Researcher: The target is a response regulator from unclassified Betaproteobacteria, possibly just one domain of it.

Target sequence: MQDERSPLHAASEGAARRAVKGKLRVLIADDDRDMVATLAAILNDEGHTVREVYRGTEVLRLIEQFDPDVALVDIGMPGMSGYDVAREVRETHDKRPMLIAITGWKKPSDRILARLVGFDHHLPKPFEARDLLNLLDPVAASGASSGTR

Starting nanobody, numbered sequentially along the chain: QVQLVESGGGLVQAGDSLRLSCAASGRTSGLPFAGWFRQALGKEREFVAVINLGLGRTYYTDSVKGRFTISRDNAKNTVYLQMNSLKPEDTAVYYCARYSDRLLDQLFTTEGVAYWGQGTQVTVSS

Here is the predicted structure of the unmutated complex.
């Protein structure tokens, strides 16, 4: 289940809000090396740890080795499709990591299919880095809950 | 090598409810989605609902949203369609479907279906 904490709430409390925002382990699975490098740099600047993978067949292995909080997966990767990746991941990992589908497909059915196979969110390409950070902020905001939640 | 048997169809009045069941037998590993289609007299078979059997996530055609609910009982290898607030337009033969894991982008068409049931008639009188 997704954590629904918002940046606006954190901002209204000043420094306490920023102290709640944690650091995430993020896996990026996309064969577009330039885009991956750009996203990784942005996420690293926000304090997140990033691991890159460029083939769908490697994603499950990297999930087990890296233990990410979030995985961004390109639907259109060569070899093993992102739909197949999501299905395989969810066979052994029910809720964690959070799976975000990245697609060049913009038909309404693309979002529905992504949800059906196990993605939690869908980001159609092209997207702004801000759109991704907005998805990640609620996940990171559970730092205050590390004691009991 | 997989057999699907529907039950629960019948004749009802508009506004009534029915619950369809689809029991699967045989080797169902590798069939991660199940669904329901329907075919009215003189029309093509059309998508009604689909469920991810592992995750329980669902999707419905627009004309049945809010009225129909697809569900599953994996222990019984059975899928259900609860049909509420039935309308004469819902009159059709209802078919249970199990999908191949190779055509996951075809969940809303007959082309993604690996196995069909025999169908069960639902008739809604006004």
């Amino acid at each position: 289940m997704q954590d629904e904490r918002s940046p606006l709430h954190a901002a209204s409390e000043g420094a306490a809000r920023r102290a709640v925002k944690g650091k995430l382990r993020v896996l990026i699975a996309d064969d577009d090396r330039d885009m991956v490098a750009t996203l990784a740099a942005i996420l690293n600047d926000e304090g997140h740890t990033v691991r890159e993978v460029y083939r769908g067949t490697e994603v499950l292995r990297l999930i087990e080795q890296f233990d990410p909080d979030v995985a961004l997966v390109d639907i259109g990767m060569p070899g093993m499709s992102g739909y197949d990746v999501a299905r395989e991941v969810r066979e052994t990992h029910d809720k964690r990591p959070m799976l975000i589908a990245i697609t060049g497909w913009k038909k309404p059915s693309d979002r529905i299919l992504a949800r059906l196979v196990g993605f939690d969110h869908h980001l159609p390409k092209p997207f702004e880095a801000r759109d991704l950070l907005n998805l990640l902020d609620p996940v990171a905001a559970s730092g205050a809950s590390s004691g009991t939640r | 090598q997989v057999q699907l048997v529907e039950s629960g169809g019948g004749l009802v009045q508009a506004g009534d409810s029915l619950r369809l069941s689809c029991a699967a037998s045989g080797r169902t590993s590798g069939l991660p989605f199940a669904g329901w289609f329907r075919q009215a007299l003189g029309k093509e078979r059309e998508f009604v609902a689909v469920i991810n059997l592992g995750l329980g996530r669902t999707y419905y055609t627009d004309s049945v949203k809010g009225r129909f609910t697809i569900s599953r009982d994996n222990a019984k290898n059975t899928v259900y369609l609860q049909m509420n607030s039935l309308k004469p337009e819902d009159t059709a033969v209802y078919y249970c479907a199990r999908y191949s894991d190779r055509l996951l982008d075809q969940l809303f068409t007959t082309e993604g279906v690996a196995y069909w049931g025999q169908g069960t008639q639902v008739t809604v009188s006004s």

Modeller: Nothing here is measured; every structure and outcome is a prediction.

Researcher: The binder's L107, in CDR3, rests against target L113. How would L107F change engagement?

Modeller: Predicted engagement is essentially unchanged, so the starting design remains the template. The ring also reaches target L116, but binder F108 loses L113 and L116, suggesting that the neighbors merely trade contacts.

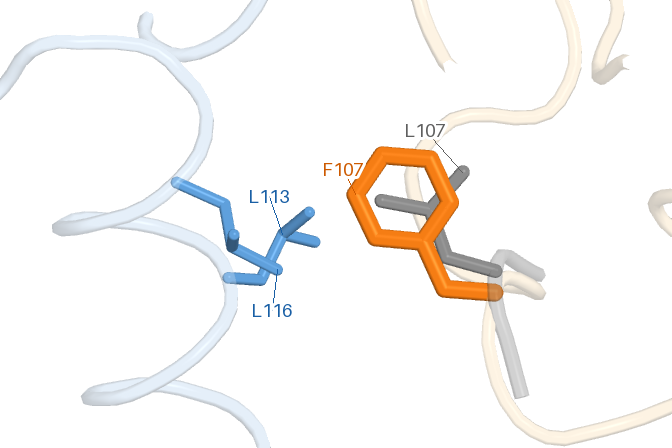
L107F beside target L113 and L116, with the old side chain gray, the new one orange and target residues blue. These views use one predicted model apiece and draw its polar contacts as dashes; the description keeps to bonds found in a majority of the models.

Researcher: Binder L31, in CDR1, has no steady target contact. After L31K, how well does it bind?

Modeller: Probably about as well as before, and the template stays. Lysine finds no lasting partner either.

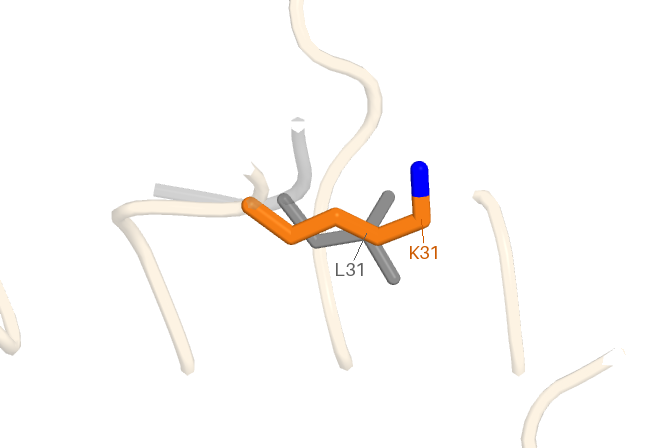
L31K, with no target residue near enough to draw.

Researcher: In CDR3, D101 grazes target D84 and R87, L104 brushes those plus Y83, L113 and V117, and T109 makes no steady contact. Does D101T/L104I/T109S enhance binding?

Modeller: No, predicted binding is about the same, so none is kept. I104 settles against target Y83 and V117, to no evident net benefit, while T101 and S109 lack steady contacts.

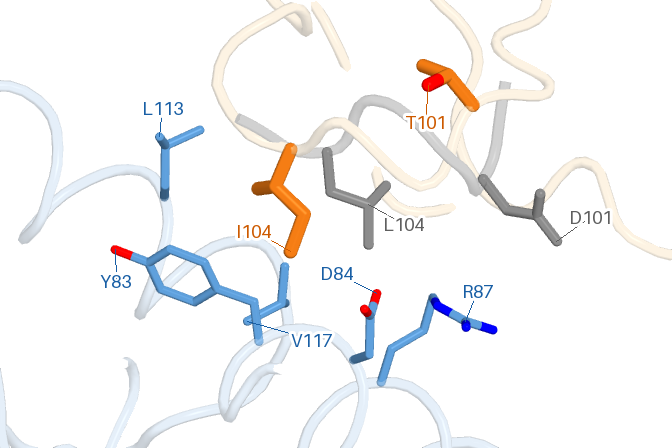
L104I and D101T near target Y83, D84, R87 and V117.

Researcher: Binder F33 lies against target L116 and V117. In CDR2, N52 hydrogen-bonds to L116's backbone and Y59 covers I112 and L116. R57 bonds to the backbone of R115 and F119 and salt-bridges D120. How would F33W/N52S/R57Q/Y59G affect engagement?

Modeller: It greatly weakens predicted engagement and is discarded. No reliable bound arrangement emerges. Losing arginine's polar network and tyrosine's ring could explain that, but no single change can be blamed.

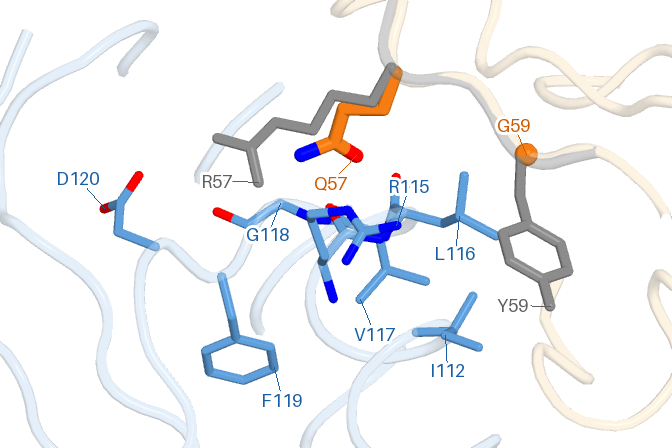
R57Q and Y59G, laid onto the template's pose, near target I112, R115, L116 and D120.

Researcher: Binder P32 touches target R87, L55 touches R90, and F108 covers I112, L113 and L116. R57 has its network around D120. How well does P32S/L55V/R57V/F108Y bind?

Modeller: Probably far less well, so the template stands. Again the binder cannot be placed confidently. Valine cannot supply arginine's hydrogen bonds or charge, though the other changes may contribute.

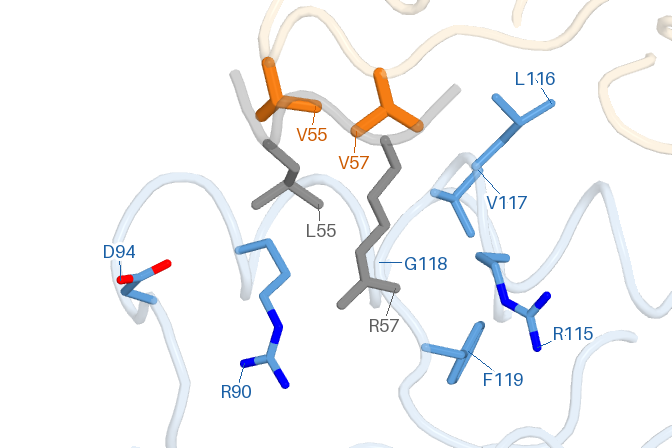
R57V and L55V near target R90, R115, L116 and F119.

Researcher: Binder L31 is free, D101 grazes target D84 and R87, D105 grazes Y83 and L113, and L107 rests on L113. Does L31K/D101L/D105R/L107F enhance binding?

Modeller: Yes, predicted binding improves, and this becomes the template. Binder R105 salt-bridges target D110 and lies against target W105 and L113. F107 covers I112, L113 and L116, L101 only brushes R87, and K31 stays free. Since L31K and L107F were neutral alone, replacing the aspartates near acidic D84 and D110 plausibly helps, although neither replacement is isolated.

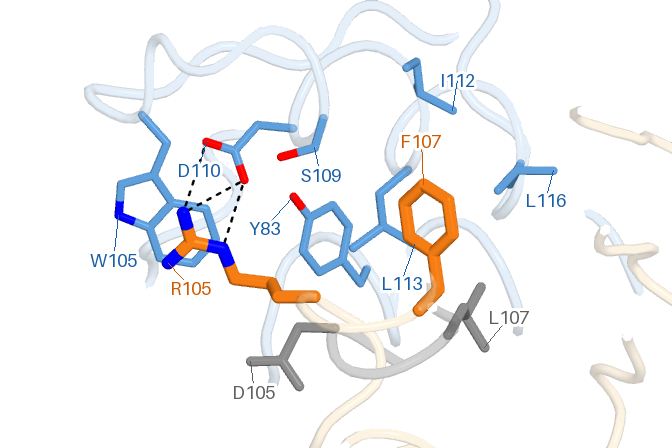
L107F and D105R among target W105, D110, I112, L113 and L116.

Researcher: Binder P32 now only skims target R87, G54 has no steady contact, and L55 leans on R90. How would P32G/G54A/L55I change engagement?

Modeller: It strengthens predicted engagement, and all three enter the template. I55 keeps R90, G32 and A54 approach target E91, and K31 now rests against it. Replacing rigid proline with glycine may let CDR1 settle closer, but the credit belongs to the group.

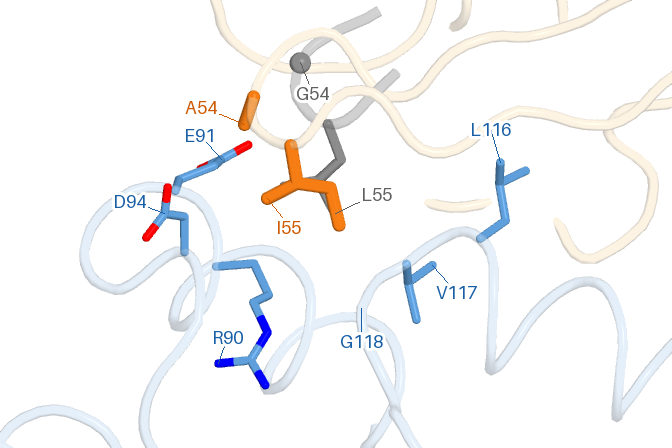
L55I and G54A near target R90, E91 and D94.

Researcher: Binder I55 sits against target R90. After I55P, how well does it bind?

Modeller: Probably less well, so isoleucine stays. Proline still touches R90, and K31 even gains a salt bridge to E91, so the contacts don't explain the drop. Proline may constrain the CDR2 backbone unfavorably.

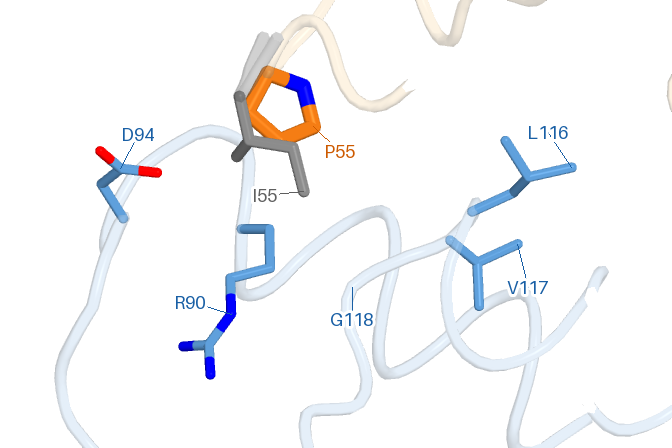
I55P near target R90 and D94.

Researcher: Binder I55 touches target R90, L103 has no steady partner, and R105 engages target W105, L113 and D110. Does I55T/L103T/R105S enhance binding?

Modeller: No, predicted binding falls sharply, and we keep the template. T55 retains R90 and T103 stays free, but S105 loses the salt bridge and scarcely reaches L113. Shorter, polar side chains may cover this surface poorly.

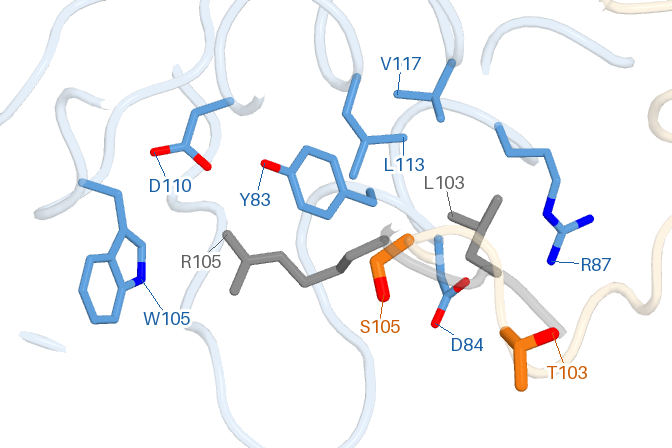
R105S and L103T near target Y83, W105, D110 and L113.

Researcher: Binder A54 skims target E91, R57 holds D120 and the nearby backbone, Y59 touches I112, and R105 pairs with D110. How would A54L/R57K/Y59E/R105L change engagement?

Modeller: Predicted engagement is much weaker, so it is dropped. L54 meets target E91, E59 salt-bridges R115, and L105 touches Y83 and L113 but loses D110. K57 forfeits D120 and the backbone bonds, and sits near positively charged R115. Charge alone apparently cannot replace arginine's branched hydrogen-bonding tip.

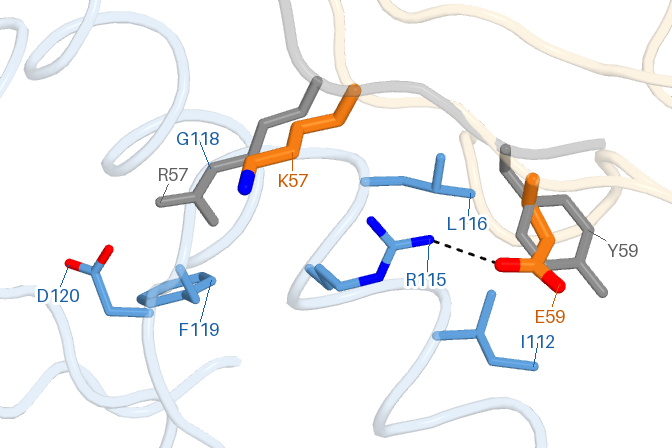
R57K and Y59E near target I112, R115, L116 and D120.

Researcher: Binder K31 touches target E91, Y59 touches I112, R105 pairs with D110, and F107 covers L113 and L116. How well does K31L/Y59Q/R105Y/F107Y bind?

Modeller: Probably far less well, leaving the template in place. Q59 gains a hydrogen bond to target R115, but L31 loses E91, Y105 loses D110 and Y107 loses L116. Those combined losses likely outweigh the gain.

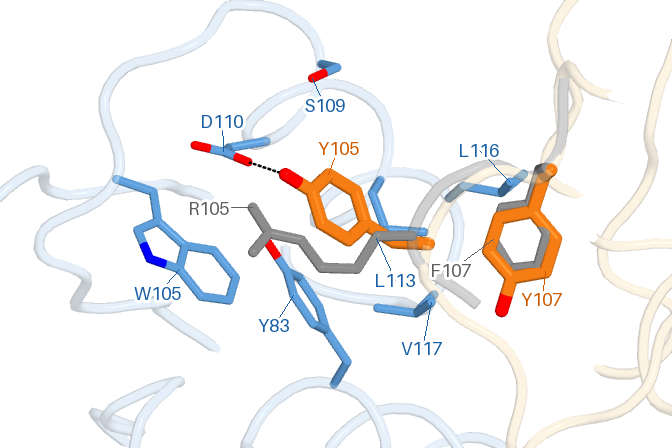
R105Y and F107Y near target W105, D110, L113 and L116.

Researcher: Binder K31, I55 and R105 contact target E91, R90 and D110, respectively. Does K31L/I55L/R105D, restoring their starting residues, enhance binding?

Modeller: No, it greatly reduces predicted binding and is set aside. L55 keeps R90, but L31 releases E91 and D105 only grazes L113. Removing positive charges beside acidic target residues, and adding a negative one, is a plausible cause.

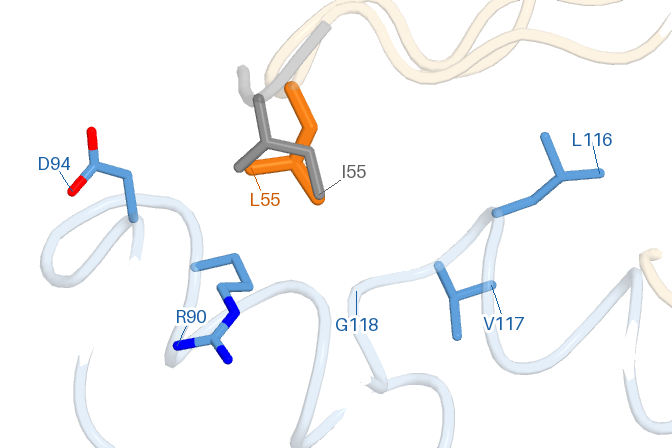
I55L near target R90, D94 and V117.

Researcher: Binder N52 and R57 bond to the target backbone around L116, I55 touches R90, and L103 is free. How would N52K/I55S/R57I/L103W change engagement?

Modeller: It severely weakens predicted engagement, so the template holds. No dependable pose appears. Disrupting both backbone-binding side chains may unseat CDR2, though the changes cannot be separated.

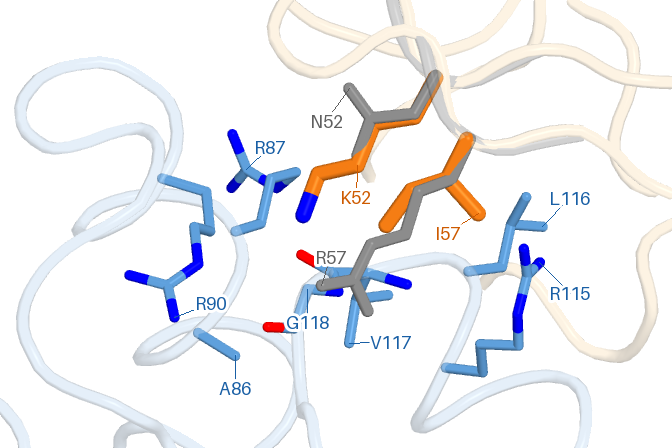
R57I and N52K, laid onto the template's pose, near target R90, R115 and L116.

Researcher: Binder T58 bonds through its backbone to target R115, L103 is free, and R105 engages target W105, L113 and D110. After T58I/L103Y/R105T, how well does it bind?

Modeller: Probably about as well, and none is adopted. I58 keeps the backbone bond, Y103 finds no partner, and T105 retains only L113. New contacts from G32 to target E91 and L104 to R87 may compensate. The D110 salt bridge thus appears dispensable here, so its loss alone may not explain the earlier drops.

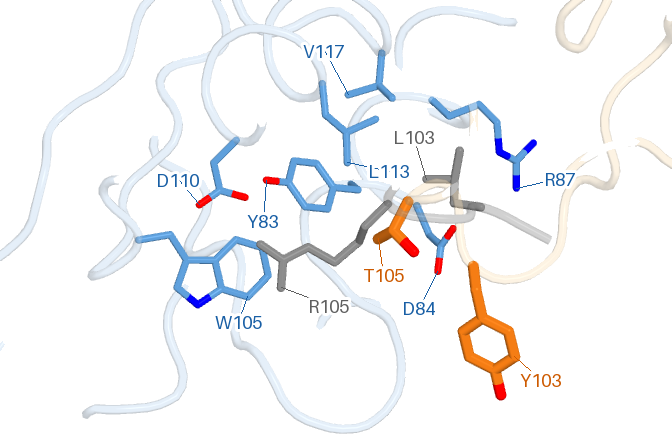
R105T and L103Y near target Y83, W105, D110 and L113.

Researcher: Binder L103 has no steady contact in the template. Does L103I enhance binding?

Modeller: Yes, it enhances predicted binding and joins the template. I103 nestles among target Y83, D84, R87, L113 and V117, with its backbone bonding to D84. The backbones of L101 and G32 also bond to R87 and E91. Isoleucine branches closer to the backbone than leucine, which may help seat CDR3, while offering more hydrophobic surface than threonine.

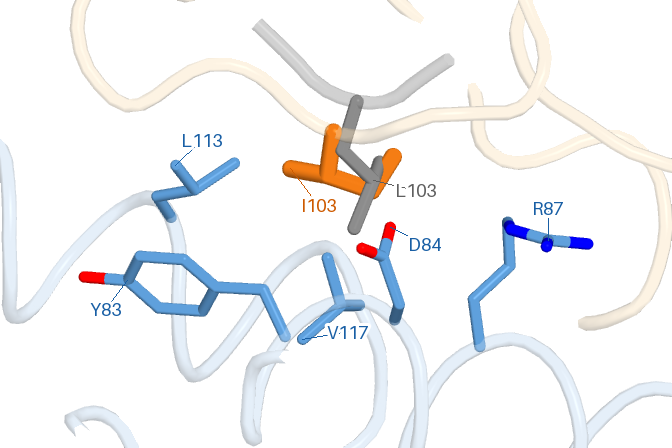
L103I among target Y83, D84, R87, L113 and V117.

Researcher: Binder G32 bonds to target E91, F33 covers R87, L116 and V117, R105 engages target W105 and D110, and F107 covers L113 and L116. How would G32S/F33Y/R105L/F107V change engagement?

Modeller: It weakens predicted engagement considerably and is not kept. S32 loses E91, Y33 loses V117, L105 trades its partners for Y83 and L113, and V107 hardly reaches either leucine. Thinner coverage of the hydrophobic patch probably contributes.

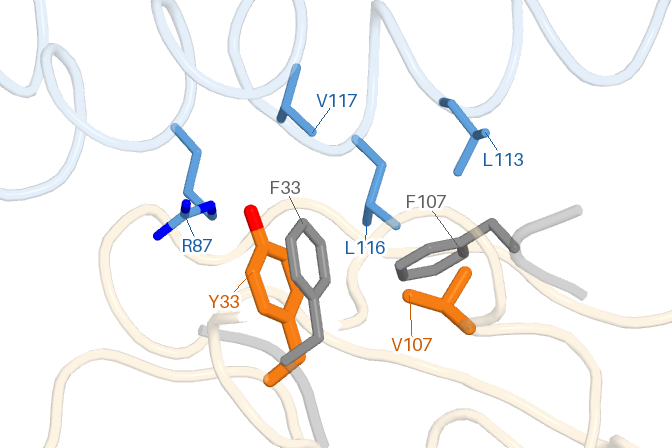
F33Y and F107V near target R87, L113, L116 and V117.

Researcher: Which design is best overall, and what does this target want?

Modeller: The best carries L31K/P32G/G54A/L55I/D101L/L103I/D105R/L107F. It has a confidently modelled interface and is predicted to bind far better than the start.

Final sequence: QVQLVESGGGLVQAGDSLRLSCAASGRTSGKGFAGWFRQALGKEREFVAVINLAIGRTYYTDSVKGRFTISRDNAKNTVYLQMNSLKPEDTAVYYCARYSLRILRQFFTTEGVAYWGQGTQVTVSS

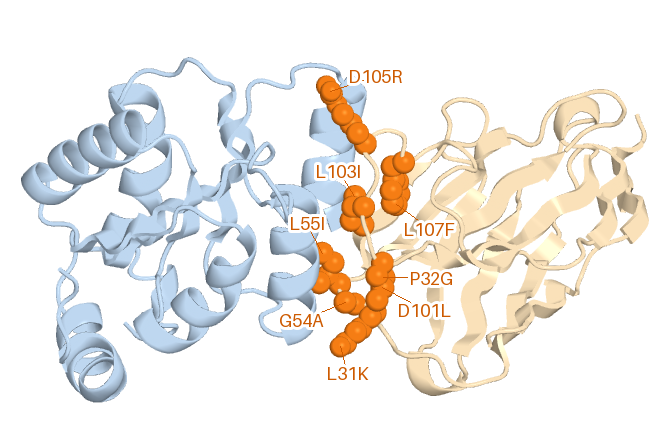
The final complex, with the target pale blue, the binder pale orange and side chains that differ from the start as orange spheres.

Modeller: The predictions favor covering the target's helical patch of I112, L113, L116 and V117 with hydrophobic side chains: binder F33, V50, Y59, F107 and F108. Isoleucine at 103, beside target Y83 and R87, is the one gain traced to a single change.

Around that patch, they favor N52 and R57 bonding to the target backbone, with R57 also reaching D120. Binder K31, G32 and A54 suit target E91, and I55 suits R90. R105 complements D110, although threonine is tolerated in one combination.

They disfavor proline at 55 and, on evidence from combined changes only, replacing R57, putting aspartate at 105, or making the aromatic side chains smaller or more polar.